Antibody variants against a Flavobacteriales four helix bundle protein

The surface covered by this antibody Fv lies on a four helix bundle protein from Flavobacteriales. It combines a loop near the N terminus with a helical face, where hydrophobic side chains sit among glutamates and lysines. All structures and binding outcomes here come from a structure prediction model, not from experiment.

Target sequence: MEVNEPNFDKIYNLEDRLVRFAGECIFFVRKLDKTFELDYYKNQLIRSSGSVALNYGEAQGSITDKDFIFKVSLAVKELKESRNSLKVIDYINEGNLEERKWLLTEVEELIAIASKMINNKK

Starting design: VH: EVQLVQSGAEVKKPGSSVKVSCKASGGSINILLISWVRQAPGQGLEWMGVIFPSVDLTNYAQKFQGRVTITADESTSTAYMELSSLRSEDTAVYYCARTEPPAKTLVSWGQGTLVTVSS VL: NFMLTQPHSVSESPGKTVTISCTRSSGSIGRNFVQWYQQRPGSAPTTVIYEDDKTPSGVPDRFSGSIDSSSNSASLTISGLKTEDEADYYCQSLGDDVTTVVFGGGTKLTVL

Predicted starting complex, target first:
Amino acid sequence: MEVNEPNFDKIYNLEDRLVRFAGECIFFVRKLDKTFELDYYKNQLIRSSGSVALNYGEAQGSITDKDFIFKVSLAVKELKESRNSLKVIDYINEGNLEERKWLLTEVEELIAIASKMINNKK
Amino acid sequence: EVQLVQSGAEVKKPGSSVKVSCKASGGSINILLISWVRQAPGQGLEWMGVIFPSVDLTNYAQKFQGRVTITADESTSTAYMELSSLRSEDTAVYYCARTEPPAKTLVSWGQGTLVTVSS
Amino acid sequence: NFMLTQPHSVSESPGKTVTISCTRSSGSIGRNFVQWYQQRPGSAPTTVIYEDDKTPSGVPDRFSGSIDSSSNSASLTISGLKTEDEADYYCQSLGDDVTTVVFGGGTKLTVL
Repeated sequence: MEVNEPNFDKIYNLEDRLVRFAGECIFFVRKLDKTFELDYYKNQLIRSSGSVALNYGEAQGSITDKDFIFKVSLAVKELKESRNSLKVIDYINEGNLEERKWLLTEVEELIAIASKMINNKK
Repeated sequence: EVQLVQSGAEVKKPGSSVKVSCKASGGSINILLISWVRQAPGQGLEWMGVIFPSVDLTNYAQKFQGRVTITADESTSTAYMELSSLRSEDTAVYYCARTEPPAKTLVSWGQGTLVTVSS
Repeated sequence: NFMLTQPHSVSESPGKTVTISCTRSSGSIGRNFVQWYQQRPGSAPTTVIYEDDKTPSGVPDRFSGSIDSSSNSASLTISGLKTEDEADYYCQSLGDDVTTVVFGGGTKLTVL
């Protein structure tokens, strides 16, 4: 299996995509300089991106549509917080450019997908 | 790998509709992002839209908004593209393609379906 | 929104290097990922470059992609040209909102 080619089966599972997003956030922030300003956004990004995967995982065990919508709504909130932290880091031009571009592009699509899931259940 | 097999060539009259199918094998259509792209004779590639079947999320190129409908049937692992109000300018080869987020790379393509619109 | 402009045709001899440009009309080329597709006559396209400069498995390393901010363009470079490289080449980018896709007009590569 070629490591540099996408595995469509793995990528299309939303839980796996959210876990990968969180993991790529970890790899990205590990490479950032250790400054006071960056430490704030590094910690925020790690917390919010990890919370997305957790909230979505819990939503999959929901018995009611109301509980599912609530937990996916928390994941959307955390995705938007992750996007904001990434936008600040991007604005100050920190970290690898291709990694920032990948993360910012992926988070926008994850927000759209999760928002659609909420609307489908309403 | 997922392979995409499209329905056969069609000849249509102006003003009618066409529905082209795209069957996925080796994977579930519900976990695939599927784009539709057309190519008029001697012309370039033109993106029409995409579906994310697992959540029924579609995005269309503005040019086709209102005339194109992209759908998927999970039970048959098949995506569909329907283009209405056909004109002679719609004569083209229509492709479906597996699409990889986040960049929306079209990583594997169906064989193409020729749709000819003539009176 | 924006257009991706490619030369209509390019030609070069076997063994040489060719570069096909893809120029974005407005906004930055570096804002969105660029892909490149090869289409041989009578066939569906195949991916030769994705995410600006990455190559899929099975694509020779003589294919490379790059981004040039100063000319606001992406480039596909093919070194060591072979007659089998004769094809049409298309660049592709995301739209500004990342929900849509834009193709370049295409370039016919002739290997003489």

Numbering is sequential along each chain. Binder residues are marked VH or VL, and all others belong to the target. Each trial is compared with the parent, the best design so far.

Trial 1 combines VH p.Ile31Leu, p.Leu57Val and p.Pro102Gln with VL p.Tyr50Arg, and underperforms in silico. The binder shifts, VH Leu31 largely lets go of target Tyr12, and VH Val57 trades Ile113 for Met117. In CDR-H3, VH Gln102 keeps the proline's contacts with target Trp102, Thr105 and Glu106 and adds a backbone hydrogen bond to Glu109. Poorer hydrophobic packing may outweigh that bond.

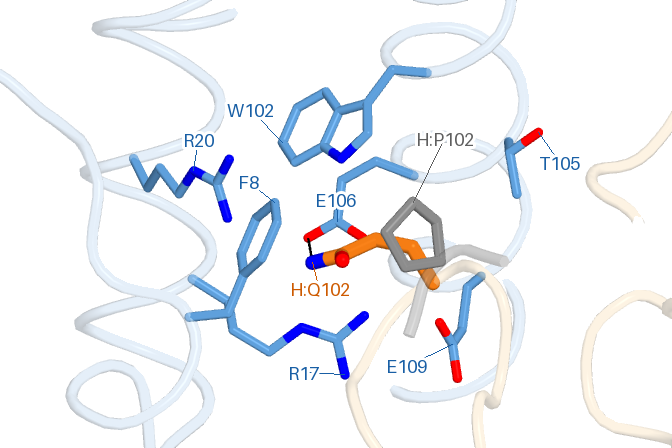
VH p.Pro102Gln near target Trp102, Thr105, Glu106 and Glu109, with the old side chain gray, the new one orange and target residues blue. Here and below, any dashes link polar atoms that lie close in one sampled model; the discussion ignores those that don't recur across predictions.

Trial 2, with VH p.Leu32Phe and p.Thr99Asp plus VL p.Phe33Thr and p.Ser57Asp, comes out far behind in the prediction. The model cannot place this variant reliably. In the parent, VL Phe33 of CDR-L1 lies against target Lys101 and Trp102, a surface that threonine probably covers poorly. VL Asp57 could also be repelled by target Glu5, which the serine contacts.

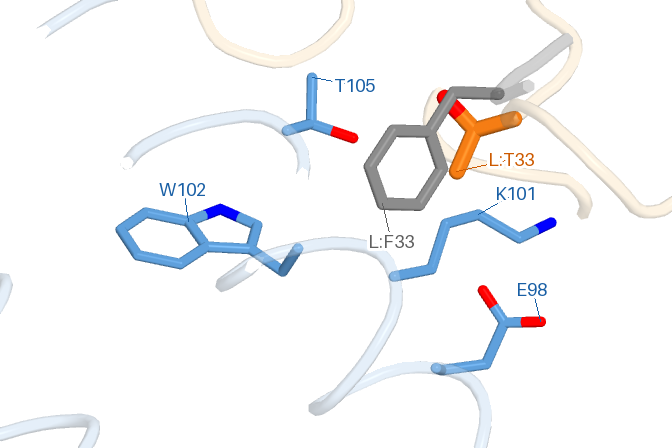
VL p.Phe33Thr overlaid on the parent's pose, beside target Glu98, Lys101, Trp102 and Thr105.

Trial 3 makes VL p.Arg31Ile, p.Thr55Arg, p.Pro56Asn and p.Leu94Ile, a set expected to enhance affinity greatly. None of these positions does more than graze the target, before or after, so their contacts do not explain the gain. The binder does settle differently, bringing VH Phe52 against target Leu14 and Arg17, and VH Ser54 against Asn13. Removing a positive charge near target Lys101 might contribute. This variant becomes the parent.

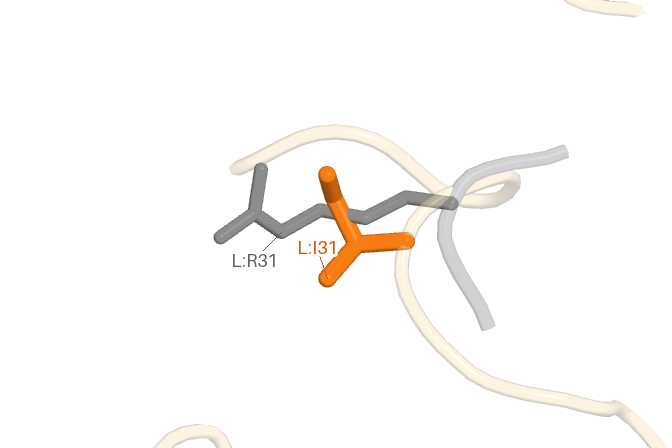
VL p.Arg31Ile, with no target residue near enough to draw.

Trial 4 introduces VH p.Asn30Phe with VL p.Ile31Glu, p.Phe33Asp and p.Asp52Asn, and is expected to be a much weaker binder. No dependable complex emerges. The variant gives up both the ring of VL Phe33 and the charge that lets VL Asp52 form a salt bridge with target Lys101. VL Asp33 would also sit near target Glu98, plausibly adding repulsion.

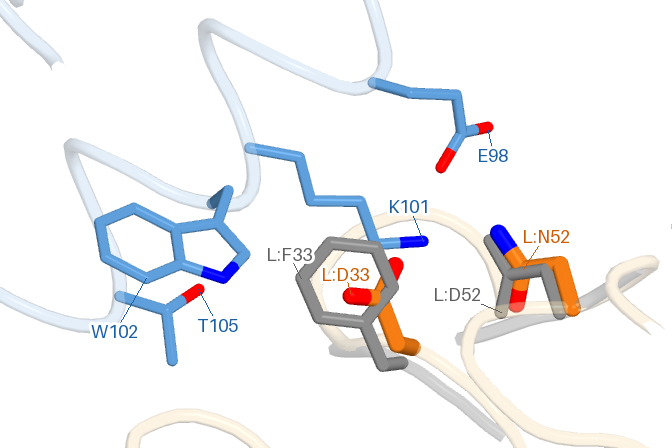
VL p.Phe33Asp and p.Asp52Asn overlaid on the parent's pose, near target Glu98, Lys101 and Trp102.

Trial 5 carries VH p.Leu57Tyr and p.Glu100Val with VL p.Asp53Ser and p.Ile94Leu, and outperforms the parent in silico. VH Val100 rests against target Phe8, whereas the glutamate has no stable partner, and a nonpolar side chain plausibly suits that ring better. In CDR-H2, VH Tyr57 keeps Ile113 and Lys116 but loses Met117. As the binder shifts, VH Leu32 reaches Ile11 and VH Asp56 hydrogen bonds to Asn120. All four substitutions pass into the new parent, returning VL position 94 to leucine.

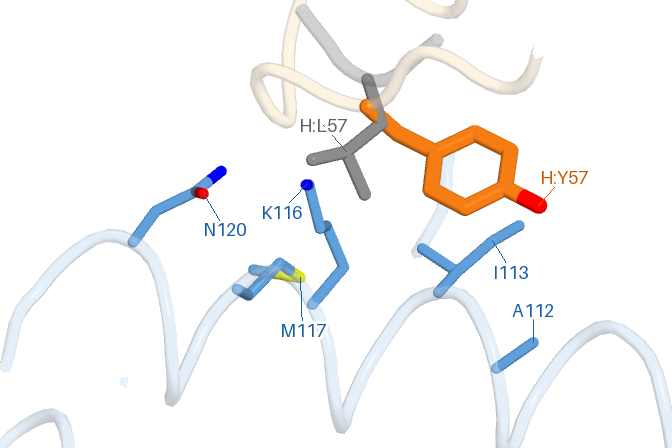
VH p.Leu57Tyr beside target Ala112, Ile113, Lys116, Met117 and Asn120.

In trial 6, VH p.Phe52Tyr, p.Asp56Gly and p.Lys104Arg with VL p.Asn56Pro are expected to reduce affinity. VH Gly56 loses the hydrogen bonding to target Asn120. VH Tyr52 bonds to the backbone of Leu14 but gives up the phenylalanine's packing against Asn13 and Leu14. These losses seem the likelier causes, since VH Arg104 preserves the salt bridge to Glu109 and VL Pro56 gains contact with Phe8.

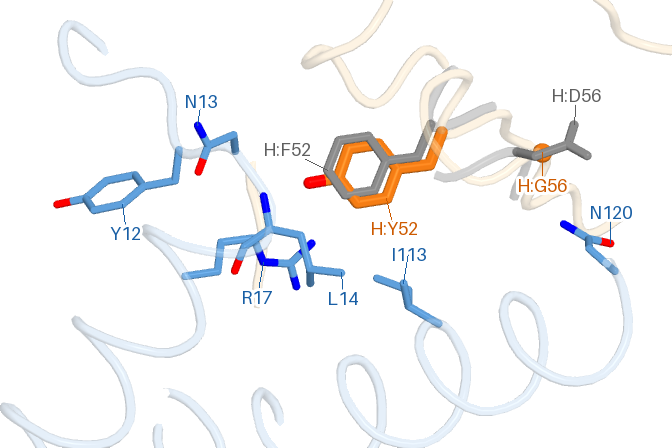
VH p.Phe52Tyr and p.Asp56Gly with target Asn13, Leu14, Ile113 and Asn120.

Trial 7 pairs VH p.Phe52Ser and p.Asp56Ser with VL p.Gly30Arg and p.Arg55Tyr, and is far less likely to bind, by the model. The parent's VH Phe52 spans target Asn13, Leu14 and Ile113, while the much smaller serine holds none of them. VH Ser56 only brushes Asn120, and the binder moves. VL Arg30 retains the backbone hydrogen bond to Lys101, so the contacts point mainly to CDR-H2.

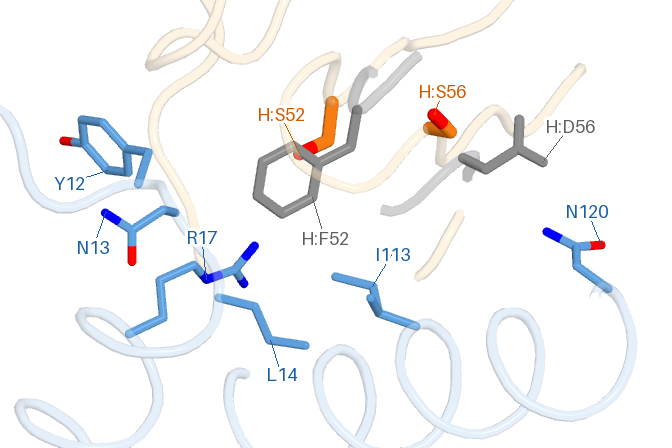
VH p.Phe52Ser and p.Asp56Ser with target Asn13, Leu14, Ile113 and Asn120.

Trial 8, comprising VH p.Asp56Ile and VL p.Tyr50Arg and p.Lys54Gly, underperforms badly in silico. VL Gly54 loses the lysine's salt bridge to target Glu98, and VH Ile56 can bond to Asn120 only through its backbone. In the framework, VL Arg50 gains a salt bridge to Asp9 but drops the tyrosine's contacts with Asn7, while VH Arg98 rearranges along the same target loop. The new charge pair apparently cannot offset these changes.

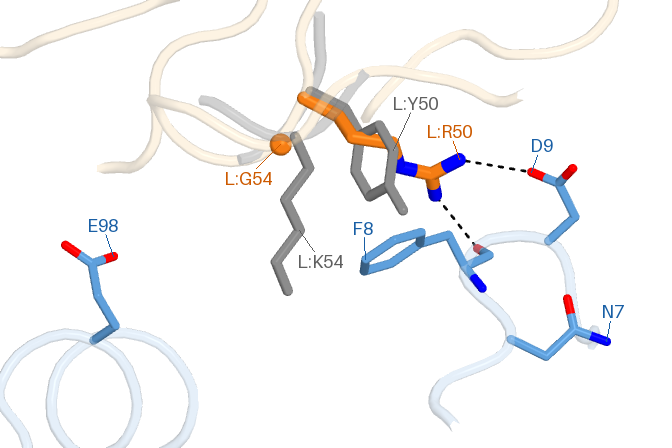
VL p.Tyr50Arg and p.Lys54Gly with target Asn7, Phe8, Asp9 and Glu98.

With VH p.Thr58Asp and VL p.Phe33His, p.Ser57Asn and p.Val98Lys, trial 9 comes out behind in the prediction. VH Asp58 forms a salt bridge with target Lys116, and VL His33 hydrogen bonds to target Glu98. However, the smaller, more polar ring no longer leans on target Trp102, and VL Asn32 loses its backbone bond to Lys101. Those contacts may be worth more than their replacements.

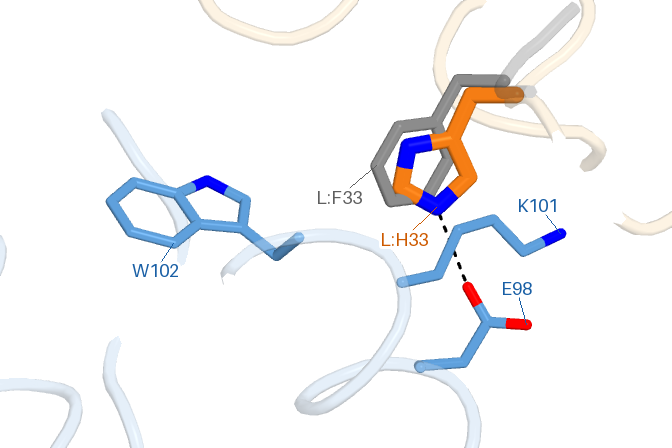
VL p.Phe33His beside target Glu98, Lys101 and Trp102.

Trial 10 makes VH p.Tyr57Phe with VL p.Lys54Gln and p.Arg55Ser, and is expected to be a weaker binder. VH Phe57 still covers target Ile113 and Lys116, but neighbouring VH Asp56 stops hydrogen bonding to Asn120. Neutral VL Gln54 also forfeits the salt bridge to target Glu98. Either loss could matter, so the missing hydroxyl cannot be singled out.

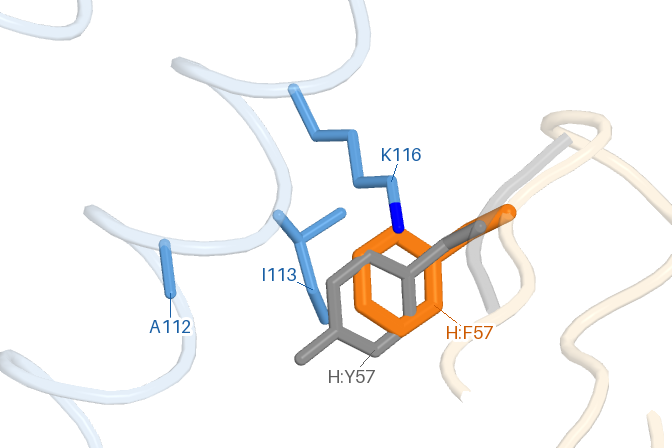
VH p.Tyr57Phe beside target Ala112, Ile113 and Lys116.

Trial 11 brings VH p.Leu32Tyr and p.Tyr57Lys together with VL p.Phe33Tyr and p.Arg55Gly, and is expected to reduce affinity sharply. Its placement is too uncertain to read contacts from. VH Lys57 would put a positive charge beside target Lys116, and VH Tyr32 might crowd Ile11. VL Tyr33 keeps an aromatic ring, and its own effect is unknown.

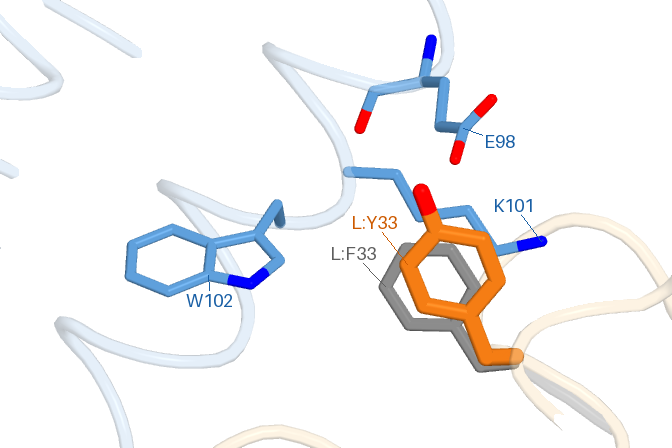
VL p.Phe33Tyr overlaid on the parent's pose, near target Glu98, Lys101 and Trp102.

In trial 12, VH p.Pro102Arg with VL p.Phe33Glu and p.Tyr50Ser leaves the design much less likely to bind, by the model, which finds no trustworthy arrangement. In the parent, VH Pro102 and VL Phe33 both meet target Trp102, while VL Tyr50 holds Asn7 and Phe8. Replacing these rings with charged or small side chains probably undermines packing on both helix and loop.

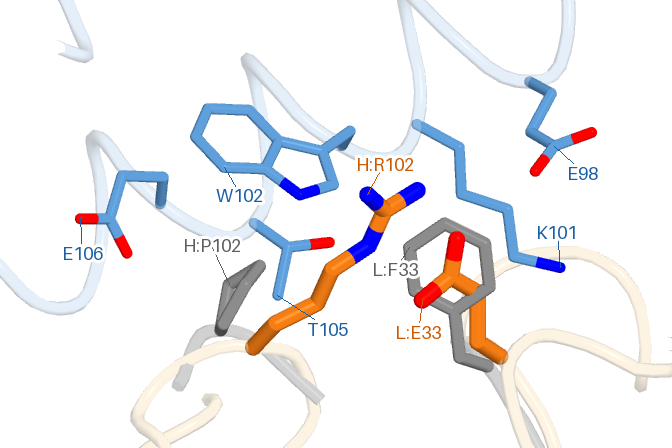
VH p.Pro102Arg and VL p.Phe33Glu overlaid on the parent's pose, with target Glu98, Lys101, Trp102, Thr105 and Glu106.

Trial 13 combines VH p.Ile31Asn and p.Thr58Ile with VL p.Phe33Trp, and comes out ahead in the prediction. VL Trp33 keeps target Lys101 and Trp102, extends to Thr105 and hydrogen bonds to Glu98. Its large indole ring thus offers the bond seen with histidine while preserving the packing. VH Asn31 keeps Asn13 but loses Ile11, and VH Ile58 only skims Lys116. Tryptophan is therefore the likeliest contributor, although it is not tested alone. This variant becomes the parent.

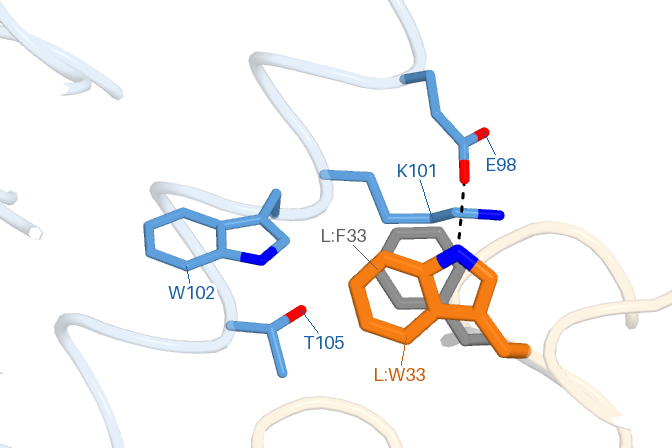
VL p.Phe33Trp beside target Glu98, Lys101, Trp102 and Thr105.

Trial 14, with VH p.Tyr57Gln and p.Thr105Ile plus VL p.Ile31Tyr, underperforms in silico. VH Gln57 adds a hydrogen bond to the backbone of target Ile113 but loses Ala112, and VH Asp56 loses its backbone bond to Asn120. The other two substituted positions remain peripheral, suggesting that this patch prefers tyrosine's broad ring to a flexible amide.

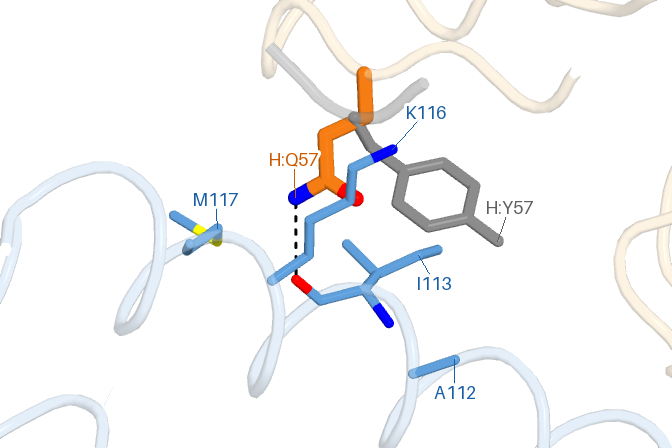
VH p.Tyr57Gln beside target Ala112, Ile113, Lys116 and Met117.

The best design overall is that of trial 13, which has a confidently modelled interface and is expected to be a far stronger binder than the start. It carries VH p.Ile31Asn, p.Leu57Tyr, p.Thr58Ile and p.Glu100Val, and VL p.Arg31Ile, p.Phe33Trp, p.Asp53Ser, p.Thr55Arg and p.Pro56Asn.

Final design: VH: EVQLVQSGAEVKKPGSSVKVSCKASGGSINNLLISWVRQAPGQGLEWMGVIFPSVDYINYAQKFQGRVTITADESTSTAYMELSSLRSEDTAVYYCARTVPPAKTLVSWGQGTLVTVSS VL: NFMLTQPHSVSESPGKTVTISCTRSSGSIGINWVQWYQQRPGSAPTTVIYEDSKRNSGVPDRFSGSIDSSSNSASLTISGLKTEDEADYYCQSLGDDVTTVVFGGGTKLTVL

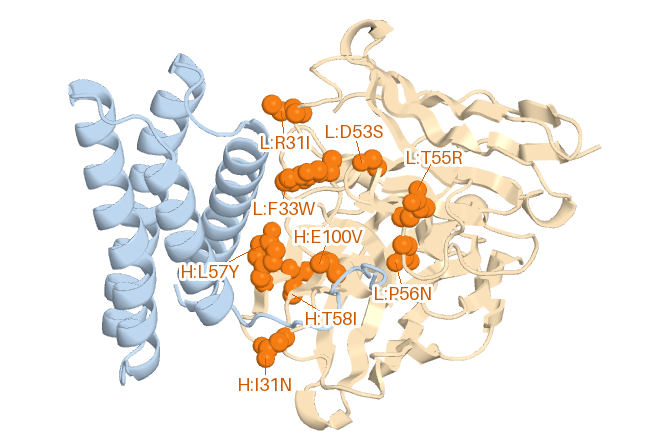
The whole final complex, with the target pale blue, the binder pale orange and side chains that differ from the start as orange spheres.

Because substitutions always come in groups, preferences at single positions are inferences. On the helical face, the predictions favor tryptophan at VL 33 against target Lys101 and Trp102, phenylalanine at VH 52 against Leu14 and Ile113, tyrosine at VH 57 over Ala112, Ile113 and Lys116, and compact proline at VH 102. On the loop, they favor valine at VH 100 and tyrosine at VL 50 around target Phe8, with leucine at VH 32 against Ile11.

Around this packing, the predictions favor a positive VH 104 for target Glu109, aspartate at VL 52 for Lys101, aspartate at VH 56 for Asn120, and possibly lysine at VL 54, although its salt bridge is not among the final contacts. They disfavor small or acidic residues at VL 33, shrinking VH 52, arginine at VL 50, and giving up established packing for an extra hydrogen bond or salt bridge.